# Side-chain edits to a minibinder against an Oceanospirillum DUF2789 protein

The target is a DUF2789 domain-containing protein from Oceanospirillum, possibly a single domain of it, with the sequence: MDLSTHNMTNLFNQLGLPSDETSIQQFIRDNAPIPADQPIYEASCFTDVQAAFLAQGLDEDSDWSEVIDTLHSALSEPAK

The starting design is an 84-residue minibinder with the sequence: SKRTLRILASIVKTFMSLSLKDQVDYVKSLIDALGDGELAVAEDILNEEEEDPKKFKALILKALDIVFKKIKEKLAAAGLDDDQ

Here is the predicted structure of the unmutated complex.
Amino acid sequence: MDLSTHNMTNLFNQLGLPSDETSIQQFIRDNAPIPADQPIYEASCFTDVQAAFLAQGLDEDSDWSEVIDTLHSALSEPAK
Amino acid sequence: SKRTLRILASIVKTFMSLSLKDQVDYVKSLIDALGDGELAVAEDILNEEEEDPKKFKALILKALDIVFKKIKEKLAAAGLDDDQ
């Protein structure tokens, strides 16, 4: 399994979450909305490990930052 | 806390650079370094048989989360978890 490519599927794999498209959309539906001004790593839907990964990915301006920002935007929108 | 989050993020940075097998060994080494018998449950999780790599990754992360809860507890007891 190649987890080095920076996309949403691999982000969910790194977080230990089901990573097929249906599961990703279900996760977003189940947990949206989070407060728009809340950092993603403070959202209650993430474990301490997941929060630390998200914070590390944003804090170091890593290759993950764009994917994490996309997830943050999706979680900040009203659930459909 | 900001200090707590930085410590945990540093551990995650190292953890995420490793293969699945090396991730197991790394979490076991954290358990050994903490030397806390309450972490036996985390070690038991790491020893579970799971053939699906994605499910096995989830077990490793579950064990690491238990370790993280212990680290947070120890930082609080030492007065090192002040909010910033």

The site centres on a helical stretch of the target, where the nonpolar Val49, Ala52, Phe53 and Ala55 lie between the acidic Asp48 and Glu60. Helix 1 of the binder meets the target through Leu5, Val12, Lys13 and Met16, and helix 4 through Lys57, Leu64, Asp65, Phe68 and Lys72. Every structure and binding outcome described here is computed, not measured. Each candidate is made from the best design so far, the incumbent, and its edits are carried forward only if it displaces that design.

(1) The first candidate changes Ala58 to His and Asp65 to Thr, both in binder helix 4, and predicted affinity decreases sharply. Ala58 has no stable contact with the target, while Asp65 rests against target Val49, near the like charge of target Asp48. The edited binder cannot be placed reliably, so there are no new contacts to show which edit is responsible. Removing an apparent charge repulsion is evidently no guarantee of improvement.

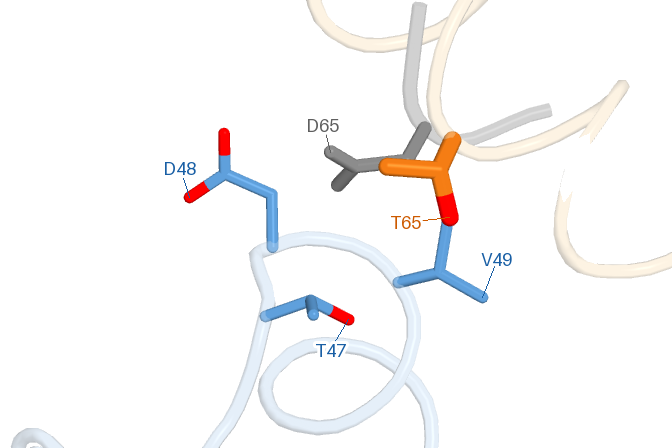
The Asp65 to Thr edit, with the old side chain in gray, the new one in orange, and target Thr47, Asp48 and Val49 in blue. Here and below, any dashes link polar atoms that lie close in one sampled model; the text goes by what most predictions agree on, which may be fewer bonds.

(2) Changing Val12 to Leu in helix 1 is expected to hurt. Both side chains lie against target Ala52 and Phe53, so the extra carbon gains no new partner. The compact valine probably fits this space better, although the contacts alone do not establish why.

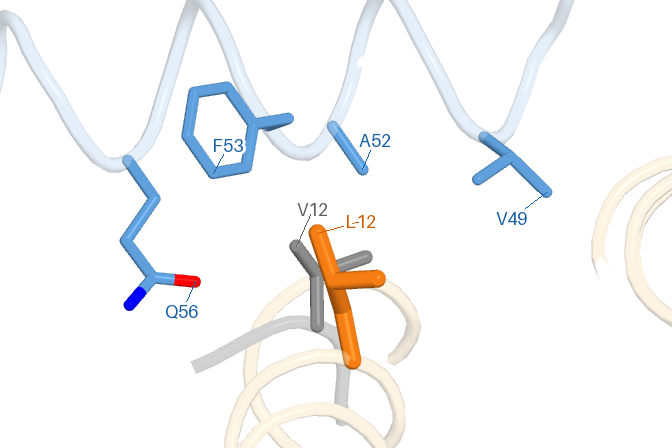
Val12 to Leu, shown with target Val49, Ala52, Phe53 and Gln56.

(3) With the edit of Ala9 to Phe, also in helix 1, predicted affinity decreases. The alanine only grazes target Ala52 and Gln56, whereas the ring presses against Ala52 and Ala55. Elsewhere, however, binder Leu5 loses its packing with target Tyr41, and binder Lys72 its packing with target Asp48. The added bulk may shift the binder, making a local contact at the expense of others.

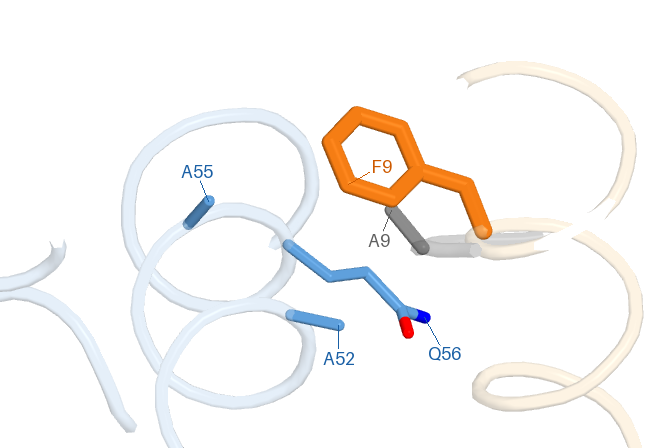
Ala9 to Phe beside target Ala52, Ala55 and Gln56.

(4) The pairing of Lys57 to Ser with Asp65 to Ser is expected to hurt binding. Position 57 gives up its hydrogen bond to target Gln14, and position 65 exchanges packing against target Val49 for faint contact with Thr47 and Val49. Binder Leu5 gains target Ala52, which does not compensate. Both serines may simply be too short, but their effects cannot be separated.

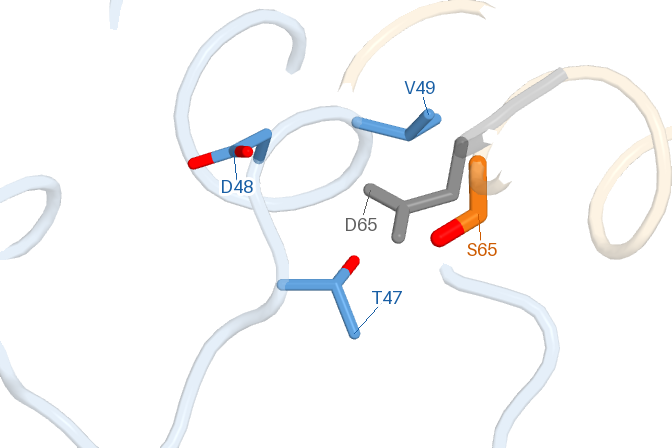
Asp65 to Ser, with target Thr47, Asp48 and Val49.

(5) This candidate combines Leu8 to Gln in helix 1 with Asn47 to Asp in helix 3, and predicted affinity increases. Leu8 skims target Ala52, and the glutamine skims both Ala52 and Asp48. Binder position 47 has no lasting contact in either form. Meanwhile, binder Leu5 gains packing with target Ala52, and binder Lys72 loses packing with target Asp48. A polar residue may suit the rim of the interface at position 8, but these small changes do not clearly explain the gain. Both edits pass into the new incumbent.

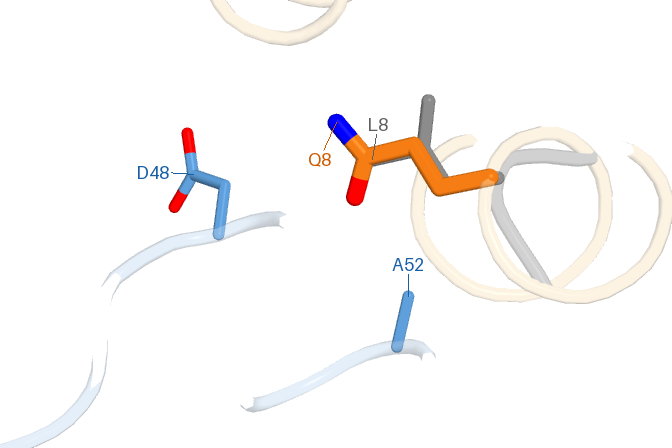
Leu8 to Gln near target Asp48 and Ala52.

(6) When Met16 to Ile in helix 1 accompanies Leu64 to Gly in helix 4, predicted affinity decreases greatly. In the incumbent, the methionine covers target Phe53 and the leucine covers target Val49, but the candidate has no dependable bound arrangement. Isoleucine is shorter and less flexible than methionine, while glycine removes a side chain altogether and tends to destabilize helices. Either edit could undermine the nonpolar centre of the interface.

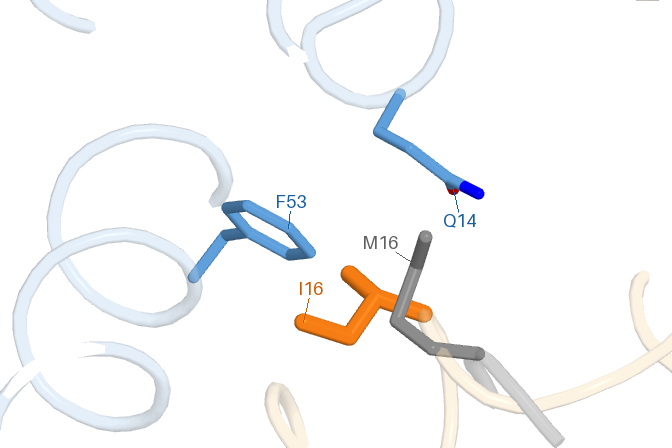
Met16 to Ile, with the candidate laid onto the incumbent's pose and target Gln14 and Phe53 drawn.

(7) Two helix 4 edits, Lys54 to Gln and Phe56 to Lys, leave predicted affinity essentially unchanged. Position 54 trades a hydrogen bond with target Ser19 for one with target Asn13, plausibly an even exchange. Neither residue at position 56 engages the target consistently. The incumbent is retained.

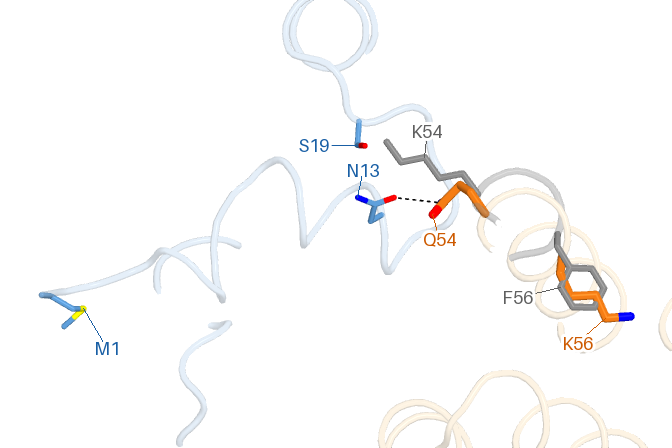
Lys54 to Gln and Phe56 to Lys, shown with target Met1, Asn13 and Ser19.

(8) On its own, Lys57 to Ile is expected to hurt. In this incumbent the lysine only brushes target Asn13 and Gln14, and isoleucine loses even that contact. The hydrogen bond from binder Lys54 to target Ser19 also disappears. A short, branched side chain seems unable to reach this edge of the site.

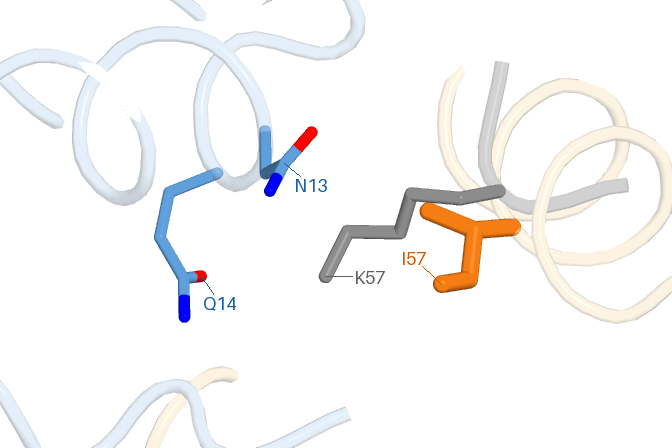
Lys57 to Ile, with target Asn13 and Gln14.

(9) The edit of Lys13 to Ser in helix 1 is predicted to be roughly neutral and is not kept. Serine preserves the packing against target Gln56 but loses the salt bridge to target Glu60. That ion pair therefore appears to contribute little, as is common where water competes for both charges.

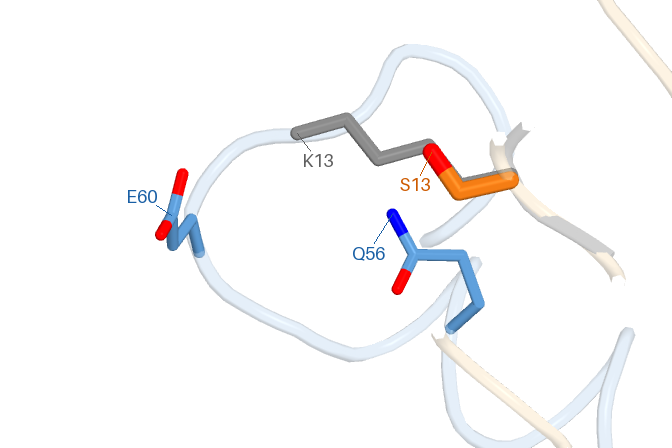
Lys13 to Ser alongside target Gln56 and Glu60.

(10) Introducing Leu5 to Trp together with Lys54 to Trp decreases predicted affinity. Position 5 keeps target Ala52 and Ala55 but loses Tyr41. Position 54 replaces its hydrogen bond to target Ser19 with packing against target Met1, Leu3 and Asn13, and binder Lys57 and Ala58 settle against target Gln14 and Gly16, respectively. Binder Asp65, however, loses a hydrogen bond to the backbone of target Asp48. The lost interactions may matter more than the added surface, although neither edit is tested alone.

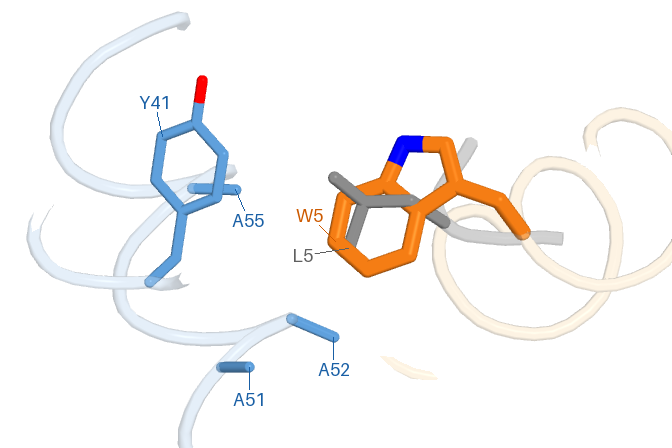
Leu5 to Trp, shown with target Tyr41, Ala51, Ala52 and Ala55.

(11) The single edit of Leu5 to Ile is expected to hurt. Leucine lies across target Tyr41, Ala52 and Ala55, whereas its isomer holds no persistent contact. Since size and hydrophobicity are nearly the same, shape is the likely cause: isoleucine branches next to the backbone, while leucine carries its fork farther out, toward the target.

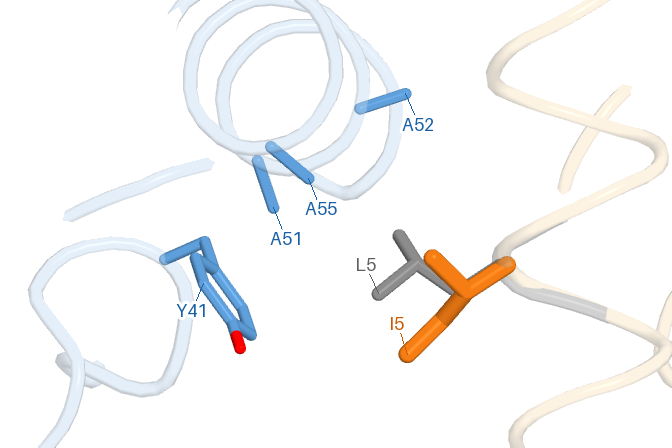
Leu5 to Ile, with target Tyr41, Ala51, Ala52 and Ala55.

(12) With Leu5 to Phe and Gln8 to Ile, predicted affinity decreases by a large margin. Phenylalanine retains target Ala55 but loses Tyr41 and Ala52, while position 8 keeps its glancing contact with target Asp48 and Ala52. A poor fit at position 5 would agree with the preceding candidates, though returning a nonpolar residue to position 8 may also contribute.

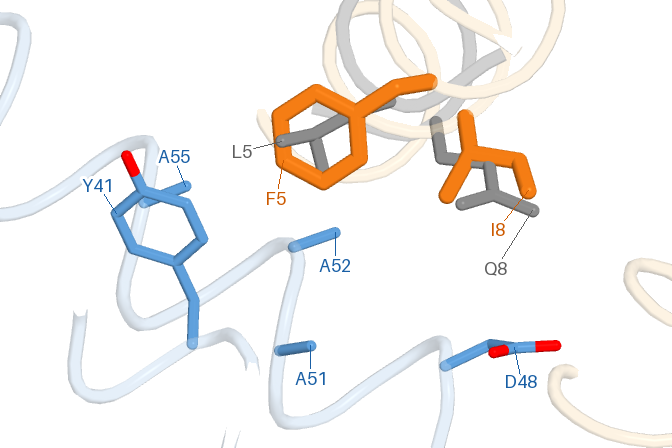
Leu5 to Phe and Gln8 to Ile, with target Tyr41, Asp48, Ala51, Ala52 and Ala55.

(13) In helix 4, Lys54 to Tyr and Leu61 to His are together expected to hurt severely. The hydrogen bond from position 54 to target Ser19 gives way to a slight contact with target Asn13. Leu61 sits lightly among target Gln14, Leu15, Gly16 and Val49, whereas histidine presses more closely on Leu15 and Gly16. Enclosing a polar ring without a hydrogen-bond partner could be costly, but that effect cannot be separated from the change at position 54.

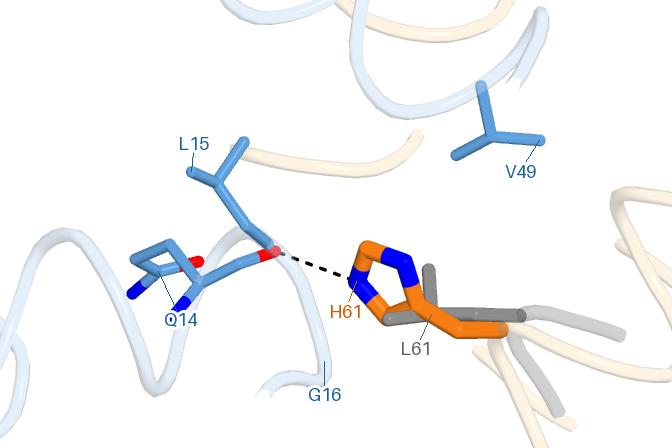
Leu61 to His amid target Gln14, Leu15, Gly16 and Val49.

(14) For the candidate carrying Leu5 to Asn and Lys57 to Thr, predicted affinity decreases. The small, polar asparagine lets go of target Tyr41, Ala52 and Ala55. Threonine keeps a marginal contact with target Asn13 but no longer reaches Gln14. Both losses resemble those seen with isoleucine at these positions, so each may play a part.

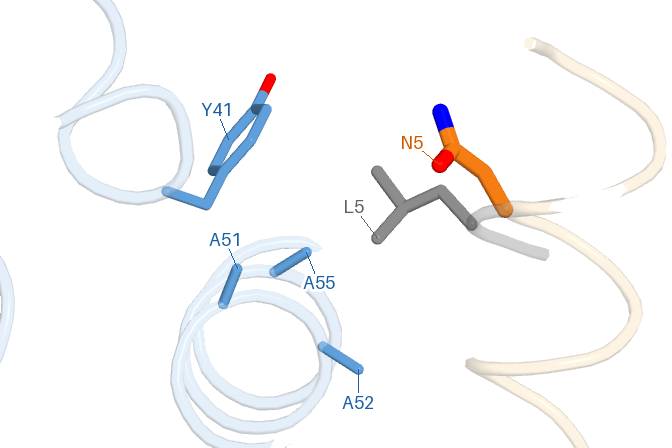
Leu5 to Asn, shown with target Tyr41, Ala51, Ala52 and Ala55.

(15) Combining Gln8 to Asn with Asp65 to Glu is expected to help, and the candidate becomes the incumbent. Asn8 only grazes target Ala52. Glu65 keeps the aspartate's hydrogen bonds to the backbone of target Asp48 and Val49, and extends its packing from Val49 to Thr47 and Asp48, despite the nearby like charge. Binder Lys69 gains a salt bridge to target Asp48, while binder Leu5 loses its packing with target Ala52. The longer acid may sit more comfortably against the target backbone, but the gain belongs to the pair of edits.

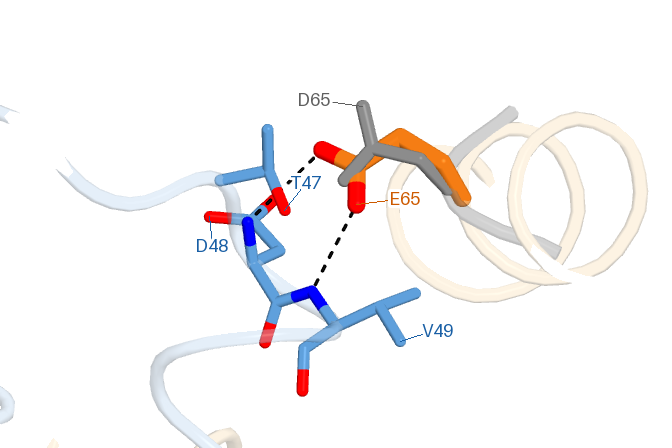
Asp65 to Glu beside target Thr47, Asp48 and Val49.

(16) The charge reversal of Glu65 to Lys decreases predicted affinity steeply. Glutamate provides backbone hydrogen bonds and close packing, whereas with lysine no credible complex emerges, even though a positive charge might seem to complement target Asp48. A likely explanation is that target Asp48 and Val49 lie at the start of a helix, where exposed backbone NH groups favor a hydrogen-bond acceptor. A carboxylate can cap these groups, and a lysine side chain cannot.

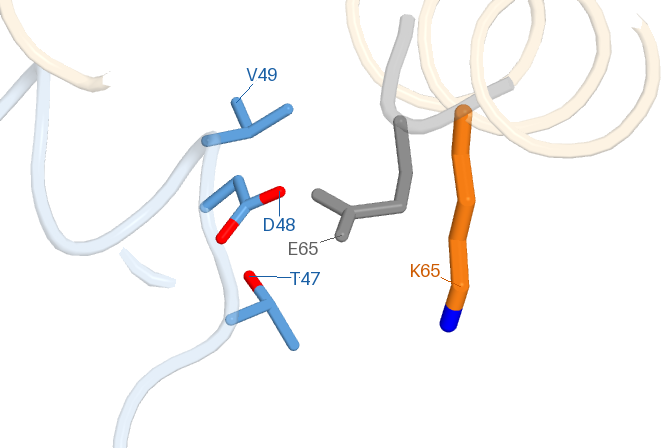
Glu65 to Lys, with target Thr47, Asp48 and Val49.

(17) After the edit of Lys57 to Tyr, predicted affinity increases, giving a new incumbent. Where lysine merely brushes target Asn13 and Gln14, tyrosine lies against target Met1 and Gln14 and forms a hydrogen bond with the Gln14 backbone. Binder Lys54 also gains a hydrogen bond to target Asn13. A long, rigid ring with a polar tip appears to supply the reach that serine, threonine and isoleucine lack, along with a broader surface than lysine.

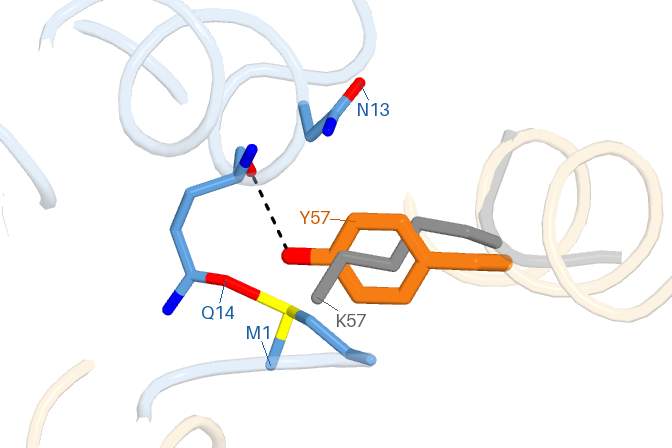
Lys57 to Tyr, shown with target Met1, Asn13 and Gln14.

Candidate 17 is the best design overall, with a confidently modelled interface and a predicted affinity far above that of the start. Its net edits are Leu8 to Asn, Asn47 to Asp, Lys57 to Tyr and Asp65 to Glu, giving the sequence: SKRTLRINASIVKTFMSLSLKDQVDYVKSLIDALGDGELAVAEDILDEEEEDPKKFYALILKALEIVFKKIKEKLAAAGLDDDQ

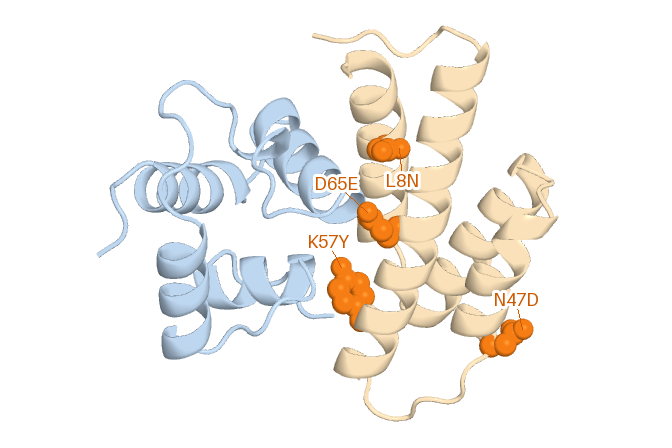
The whole final complex, with the target in pale blue, the binder in pale orange, and side chains that differ from the start as orange spheres.

Against this target, the predictions favor a closely fitted nonpolar centre. On binder helix 1, this means leucine at position 5 against target Tyr41 and Ala55, valine at 12 against target Ala52 and Phe53, and a small residue at 9. Binder Met16 covers target Phe53, while binder Leu64 and Phe68 cover target Val49, although their individual contributions are untested. Around this centre, the favored side chains reach the target's backbone: an acid at binder position 65, glutamate in the best design, for target Asp48 and Val49, and tyrosine at 57 for target Gln14. A polar residue at binder position 8 accompanies two improvements, though never as the sole edit, and the salt bridge from binder Lys13 appears dispensable.

The predictions disfavor extra bulk at binder positions 9 and 12, every tested replacement of Leu5, shorter side chains at 57, and the joint replacement of Met16 and Leu64 by isoleucine and glycine. They also weigh heavily against lysine at 65, where satisfying the target's backbone appears to matter more than complementing the nearest charge.